# Binder design against a bacterial aspartyl/asparaginyl/proline hydroxylase domain-containing protein

Target: MLNFELQEALIDVSEIKNELKINDESWKFDVSRQAKIKVQRETEAIFLRAADRGDASVATEEVHASKDSPLAPLFPNTMHFLSTQAEIRNAELGRALFAKLEPGGQVYSHIDRGSYYACRDRYHLVISSADGSPMVCGDEEAVMREGELWWFDNKKPHEAFNRSSSSRIHLIFDLLPKSDPASQLE

Starting binder: SSKERQFELLRRGIRYAERKGYSYQYLHFPEDGVIILVVYDKDGNQLPPFFFLDDGSSLNDLSELN

Here is the predicted structure of the unmutated complex.
């Protein structure tokens, strides 16, 4: 496939699942404190690293700096996994979040626009997905499974589905290779 | 004030942990308007944390803190 690449399979996600179980109230945090992100809101999110907005007038997708959210200390095993992935790939860790999609839900077709996404690679680790996580990117489809780490080309039209009877949870994170010129602007 | 209420809720959470013999720590993020109280049982296992917001509310059911 051109638009998808399996990076690793059979990753033990049990400690990350336990952190989500203990910290279940975290799913409410950003909904209660921030304006909801618009029109594709069939997902819930736990933001672990978010845009570090110095100037509130700058669009989020143009902000390159990232910082740990107040929730990050509650997820130490998850944060360790993220830092390890950045080290393995000689990259800077950008934003990171858990995204939950309920049964029958869909993230509708879109492109991740803006300079932040243009220079970063986006990865998904599948935390929970009973029947797999079908995704479409360009004219290709892949089914991502629990314990798998995937890259996909989020600069092309893409969409996601939950066709199972239980919640779908992915850990989503962005990496900027240190070889990229953008890494010297942060 | 709502900030006085926030610290009152934190105090109640700490008192609760002390009555149970639990250890605890709290994290204060004033710019994000939240205090997070992390509680550990007698075996050192983390229990669900409490979230106390600067508007005087909480994300948790606080019935156990009374």
């Amino acid at each position: 496939m051109l638009n998808f690449e399996l990076q690793e399979a059979l990753i033990d996600v049990s400690e990350i699942k336990n952190e989500l179980k203990i910290n279940d109230e975290s799913w409410k945090f950003d909904v209660s404190r921030q304006a909801k992100i618009k029109v594709q809101r069939e997902t819930e999110a736990i933001f672990l690293r978010a845009a570090d907005r110095g100037d509130a007038s700058v669009a989020t997708e143009e902000v390159h700096a990232s910082k740990d959210s107040p929730l990050a200390p509650l997820f130490p095993n998850t944060m360790h996994f993220l830092s390890t992935q950045a080290e393995i790939r000689n990259a800077e860790l950008g934003r990171a979040l858990f995204a939950k999609l309920e049964p029958g839900g869909q993230v509708y077709s879109h492109i991740d626009r803006g300079s932040y996404y243009a220079c970063r690679d986006r990865y998904h680790l599948v935390i929970s997905s009973a029947d797999g996580s079908p995704m479409v990117c360009g004219d290709e489809e892949a089914v991502m499974r629990e314990g798998e780490l995937w890259w996909f080309d989020n600069k092309k039209p893409h969409e996601a589905f939950n066709r199972s009877s239980s919640s779908r949870i992915h850990l989503i994170f962005d990496l900027l290779p240190k070889s990229d010129p953008a890494s010297q602007l942060e | 004030s709502s900030k006085e209420r926030q610290f009152e809720l934190l105090r109640r959470g700490i008192r609760y942990a002390e009555r149970k013999g639990y250890s605890y720590q709290y994290l204060h993020f004033p710019e994000d308007g939240v205090i997070i109280l992390v509680v550990y049982d007698k075996d050192g296992n983390q229990l669900p944390p409490f979230f106390f917001l600067d508007d005087g509310s909480s994300l948790n059911d606080l019935s156990e803190l009374n």

Every structure and binding outcome here comes from computation, not experiment.

## Round 1

Q: The starting binder is the first template. Its loop residue Pro48 grazes target Ile22. What is the predicted net effect of Pro48Leu on binding?

A: A large loss, so the template stays. Leucine brushes target Ile22 and Glu25, light contacts that do not explain the drop.

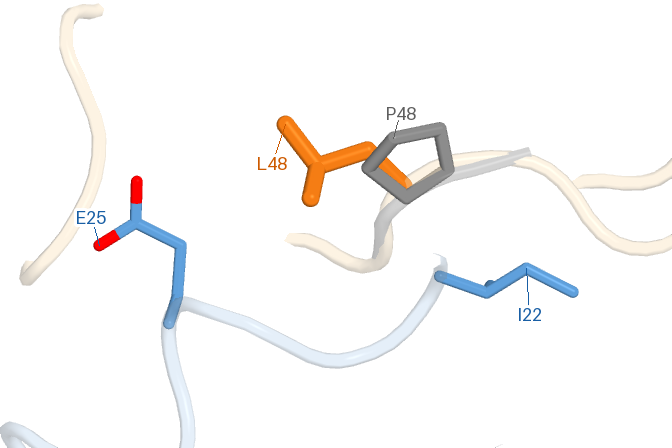
Pro48Leu near target Ile22 and Glu25, with the old side chain gray, the new one orange and target residues blue. Here and below, any dashes link polar atoms that lie close in one sampled model; the description keeps to bonds found in a majority of the models.

## Round 2

Q: Binder Leu27, on the first strand, rests against target Pro73, while loop residue Gln46 touches target Ile22 and hydrogen-bonds to Asn23. Does Leu27Met/Gln46Arg do anything to predicted binding?

A: Yes, it strengthens it, and both changes enter the template. Methionine keeps the Pro73 contact. Arginine retains the Asn23 bond and reaches target Leu74, touching it and hydrogen-bonding to its backbone, while binder Pro49 leaves Asn23. The longer reach may help, but this round cannot separate the changes.

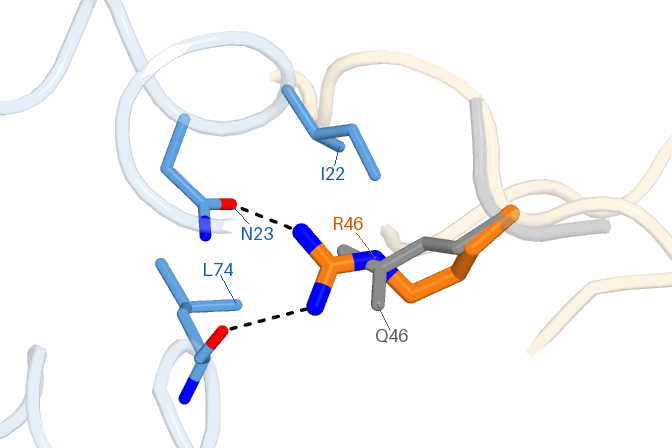
Gln46Arg with target Ile22, Asn23 and Leu74.

## Round 3

Q: Binder Val39, on the second strand, has no lasting target contact. Is Val39Leu predicted to hold the target more firmly than the template does?

A: Yes, more firmly, and it is carried forward. Leucine makes no steady contact either, though binder Arg46 now lies against target Ile22 and gives up its Leu74 backbone bond. The benefit may be indirect, through the binder's own packing.

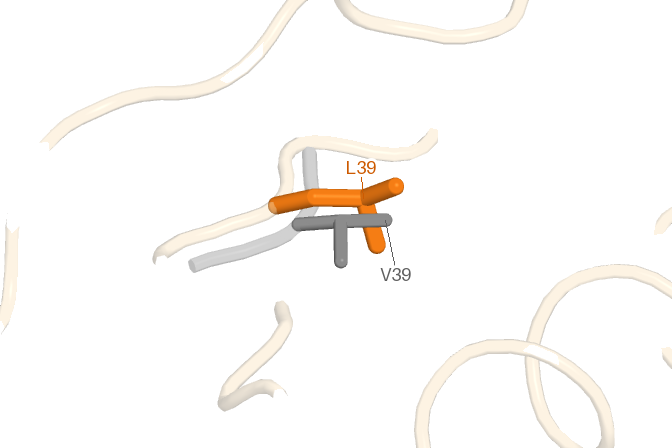
Val39Leu, with no target residue close enough to draw.

## Round 4

Q: Binder Glu18, in the first helix, makes no steady target contact. Claim: Glu18Lys and the template are predicted to bind about equally. True or false?

A: False; the variant is predicted to bind better and becomes the template. Lysine also stays off the target, so contacts do not explain the gain from this charge reversal.

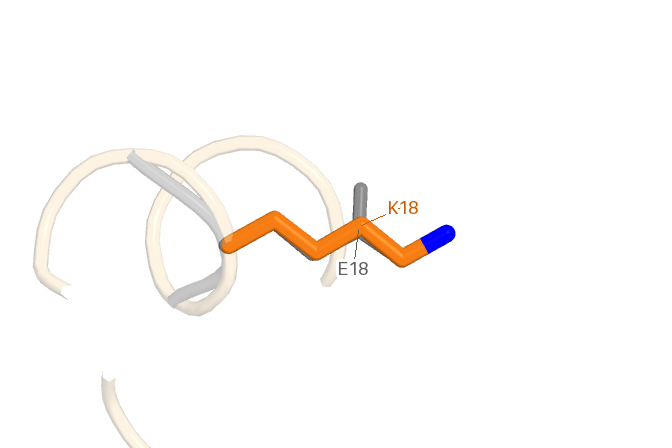
Glu18Lys, with no target residue within drawing range.

## Round 5

Q: Binder loop residue Glu31 skims target Lys67, and Phe51, on the third strand, nestles against target Glu25, Leu71 and Leu74. What net effect is predicted for Glu31Gly/Phe51His?

A: A large loss of binding, and neither change is kept. Glycine has no steady contact, and histidine only brushes target Glu25, Ser26, Leu71 and Leu74. A smaller, polar ring probably suits the leucines poorly, though glycine may also contribute.

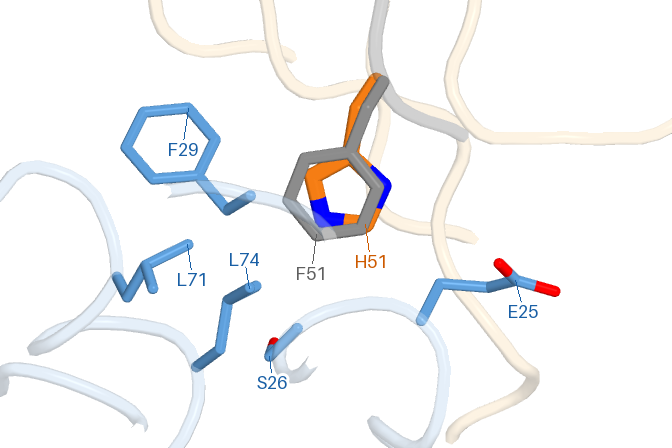
Phe51His among target Glu25, Ser26, Phe29, Leu71 and Leu74.

## Round 6

Q: Does Phe51Ile alone, replacing the binder ring that meets target Glu25, Leu71 and Leu74, alter modelled binding?

A: Yes, it weakens it, so Phe51 stays. Isoleucine loses those partners and only grazes target Ser26 and Phe29. Hydrophobicity seems insufficient without the ring's reach and broad face.

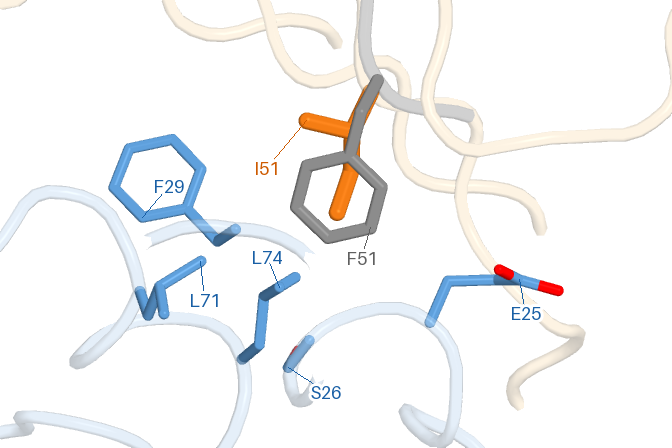
Phe51Ile among target Glu25, Ser26, Phe29, Leu71 and Leu74.

## Round 7

Q: Binder loop residue Asp32 touches target Pro70 and makes a backbone hydrogen bond to Arg33, while binder Phe51 covers target Glu25, Leu71 and Leu74. Would Asp32Ile/Phe51Arg be expected to grip more firmly?

A: No, much less firmly, and the template stands. The variant cannot be placed reliably, so its contacts are unknown. A charge beside the leucines is plausibly costly, but either change could be responsible.

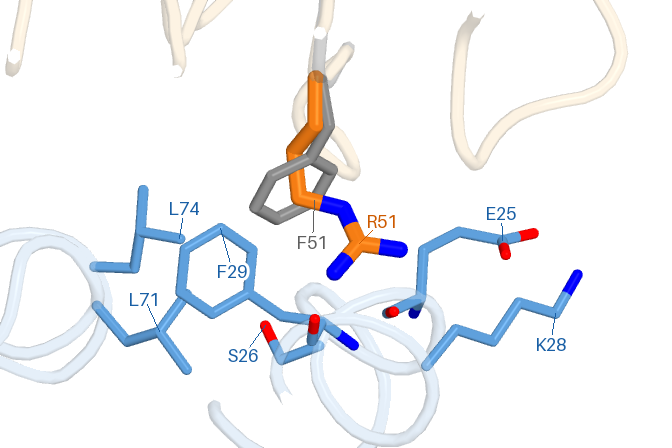
Phe51Arg, overlaid on the earlier design's pose, with target Glu25, Ser26, Lys28, Phe29, Leu71 and Leu74.

## Round 8

Q: Binder Phe29, on the first strand, lies against target Pro70, and binder Arg46 touches target Ile22 and hydrogen-bonds to Asn23. Claim: Phe29Leu/Arg46Lys leaves predicted binding about equal. True or false?

A: False; predicted binding is far worse, and both changes are dropped. Leucine still meets Pro70, but binder Val34 and Ile36 lose it. Lysine lacks the Asn23 bond and merely skims target Ile22 and Pro76, while binder Pro49 returns to Asn23. Thinner packing around Pro70 and the missing bond may both matter.

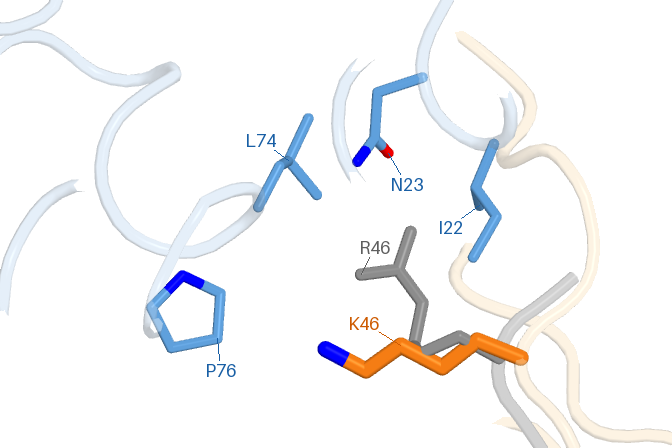
Arg46Lys with target Ile22, Asn23, Leu74 and Pro76.

## Round 9

Q: Binder Asp32 contacts target Arg33 and Pro70, and binder Pro48 grazes target Ile22. What does Asp32Glu/Pro48His do to predicted binding overall?

A: It has essentially no net effect, so the template remains. Glutamate preserves the backbone hydrogen bond and Pro70 contact, histidine brushes target Ile22 and Glu25, and binder Asp54 loses its salt bridge to Arg33. Unless the changes offset each other, position 48 does not strictly need proline.

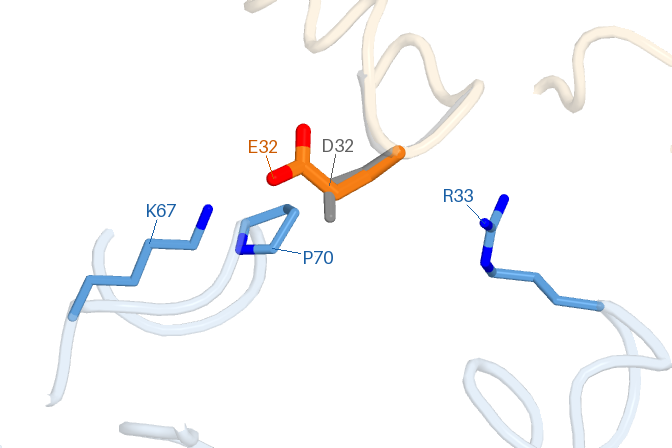
Asp32Glu with target Arg33, Lys67 and Pro70.

## Round 10

Q: Binder Asp54, in a loop, forms a salt bridge with target Arg33. Does Asp54Glu affect computed binding at all?

A: Not really; it is neutral and is not adopted. Glutamate keeps the charge but holds no steady contact. The bridge apparently adds little, as is common where water competes for charged groups.

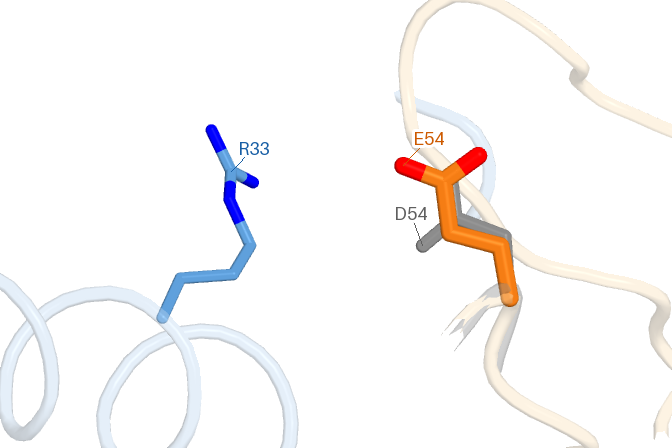
Asp54Glu near target Arg33.

## Round 11

Q: Binder Gln25, on the first strand, has no persistent target contact. Does Gln25Lys give a firmer predicted hold?

A: No, about as firm, and the template is unchanged. Lysine finds no partner, and the bridge from binder Asp54 to target Arg33 lapses. Adding positive charge to the binder does not appear to help everywhere.

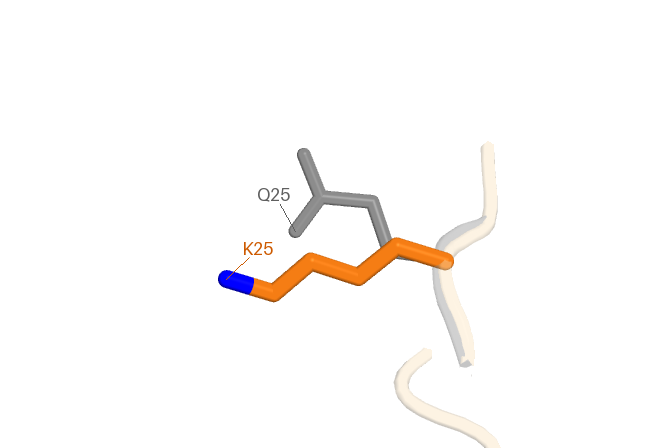
Gln25Lys, with no target residue near enough to show.

## Round 12

Q: Binder Val34, on the second strand, touches target Phe29 and Pro70, and loop residue Leu59 leans on target Lys28 and Phe29. Claim: Val34Leu/Leu59Ala is predicted to bind about as well as the template. True or false?

A: False; it is predicted to bind far worse and is discarded. Leu34 keeps Pro70 but trades target Phe29 for Ala35. Ala59 touches target Lys28, Phe29 and Ile37, with a backbone hydrogen bond to Lys28. Binder Asp32 gains a backbone bond with Ala35, and binder Phe51 and Leu53 meet target Phe29, but Ile36 leaves Pro70 and the Asp54 bridge breaks. Together the changes seem to shift the binder into a poorer fit despite the new contacts.

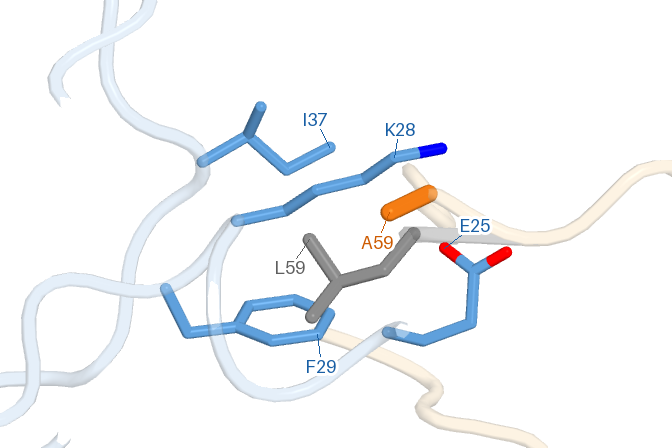
Leu59Ala, with the old binder overlaid on the new pose, beside target Glu25, Lys28, Phe29 and Ile37.

## Round 13

Q: Binder Glu31 lightly touches target Lys67. What net change in binding is predicted for Glu31Asp?

A: None to speak of, so Glu31 stays. The shorter aspartate has no steady contact, and binder Asp54 again loses target Arg33. Neither interaction seems important.

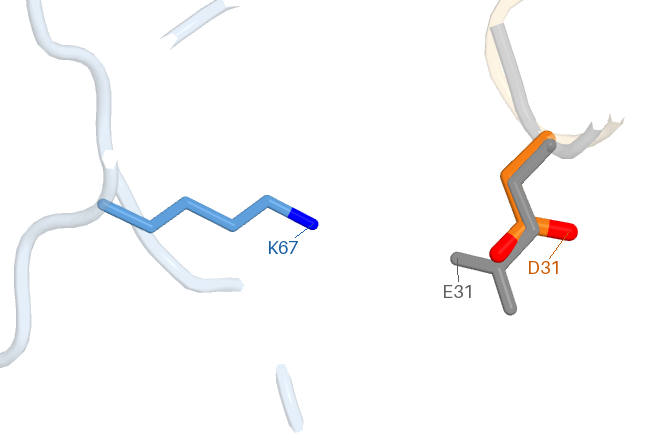
Glu31Asp near target Lys67.

## Round 14

Q: Binder Pro48 makes only glancing contact with target Ile22. Does Pro48Glu make any difference to modelled binding?

A: Yes, it weakens it, and proline is retained. Glutamate presses against target Glu25, bringing like charges together. Repulsion is a likely cost, though it cannot explain the loss with uncharged leucine.

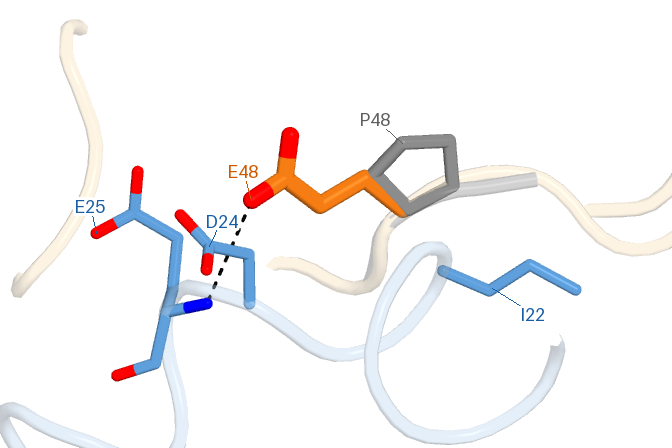
Pro48Glu with target Ile22, Asp24 and Glu25.

## Round 15

Q: Binder Arg46 touches target Ile22 and hydrogen-bonds to Asn23. Is the reversion Arg46Gln expected to bind more firmly?

A: No, less firmly, so arginine stays. Glutamine keeps the Ile22 contact but lacks the Asn23 bond it made in the starting binder. Arginine probably sustains that bond better in this template, and this single change supports its share in the round 2 gain.

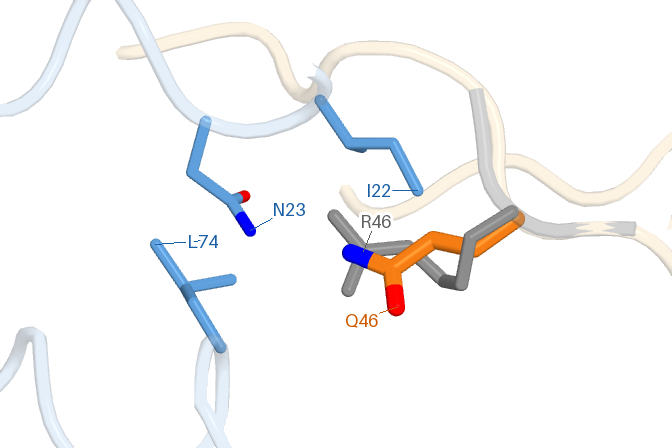
Arg46Gln with target Ile22, Asn23 and Leu74.

## What the predictions favor

The best design carries Glu18Lys/Leu27Met/Val39Leu/Gln46Arg. It has a confidently modelled interface and is predicted to bind far better than the start.

Final binder: SSKERQFELLRRGIRYAKRKGYSYQYMHFPEDGVIILVLYDKDGNRLPPFFFLDDGSSLNDLSELN

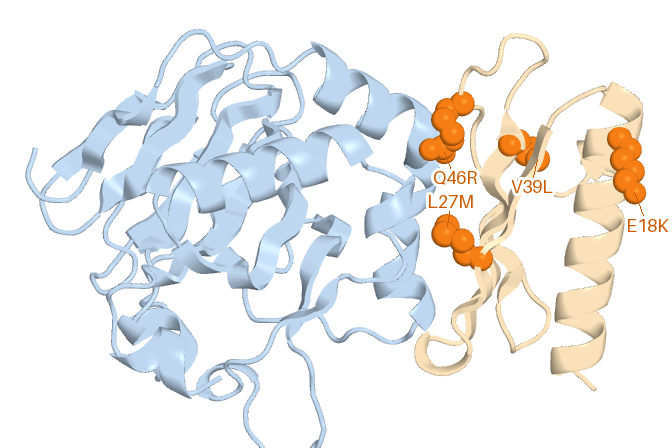
The final complex, with the target pale blue, the binder pale orange and side chains that differ from the start as orange spheres.

The predictions favor a largely hydrophobic binder face over target Phe29, Pro70, Leu71, Pro73 and Leu74. The clearest preferences are a large aromatic ring at binder position 51, against the leucines, and arginine at 46, hydrogen-bonded to target Asn23. Binder Phe29, Val34 and Ile36 surround Pro70, Met27 covers Pro73, and Leu59 meets target Lys28 and Phe29, although none of these is tested alone. Binder Lys18 and Leu39 help without steady target contact.

The predictions disfavor smaller or polar replacements for binder Phe51, leucine or glutamate at 48, and resizing the side chains at 34 and 59 together. Swapping one acid for the other at binder positions 31, 32 and 54 appears tolerated, and the salt bridge to target Arg33 seems dispensable.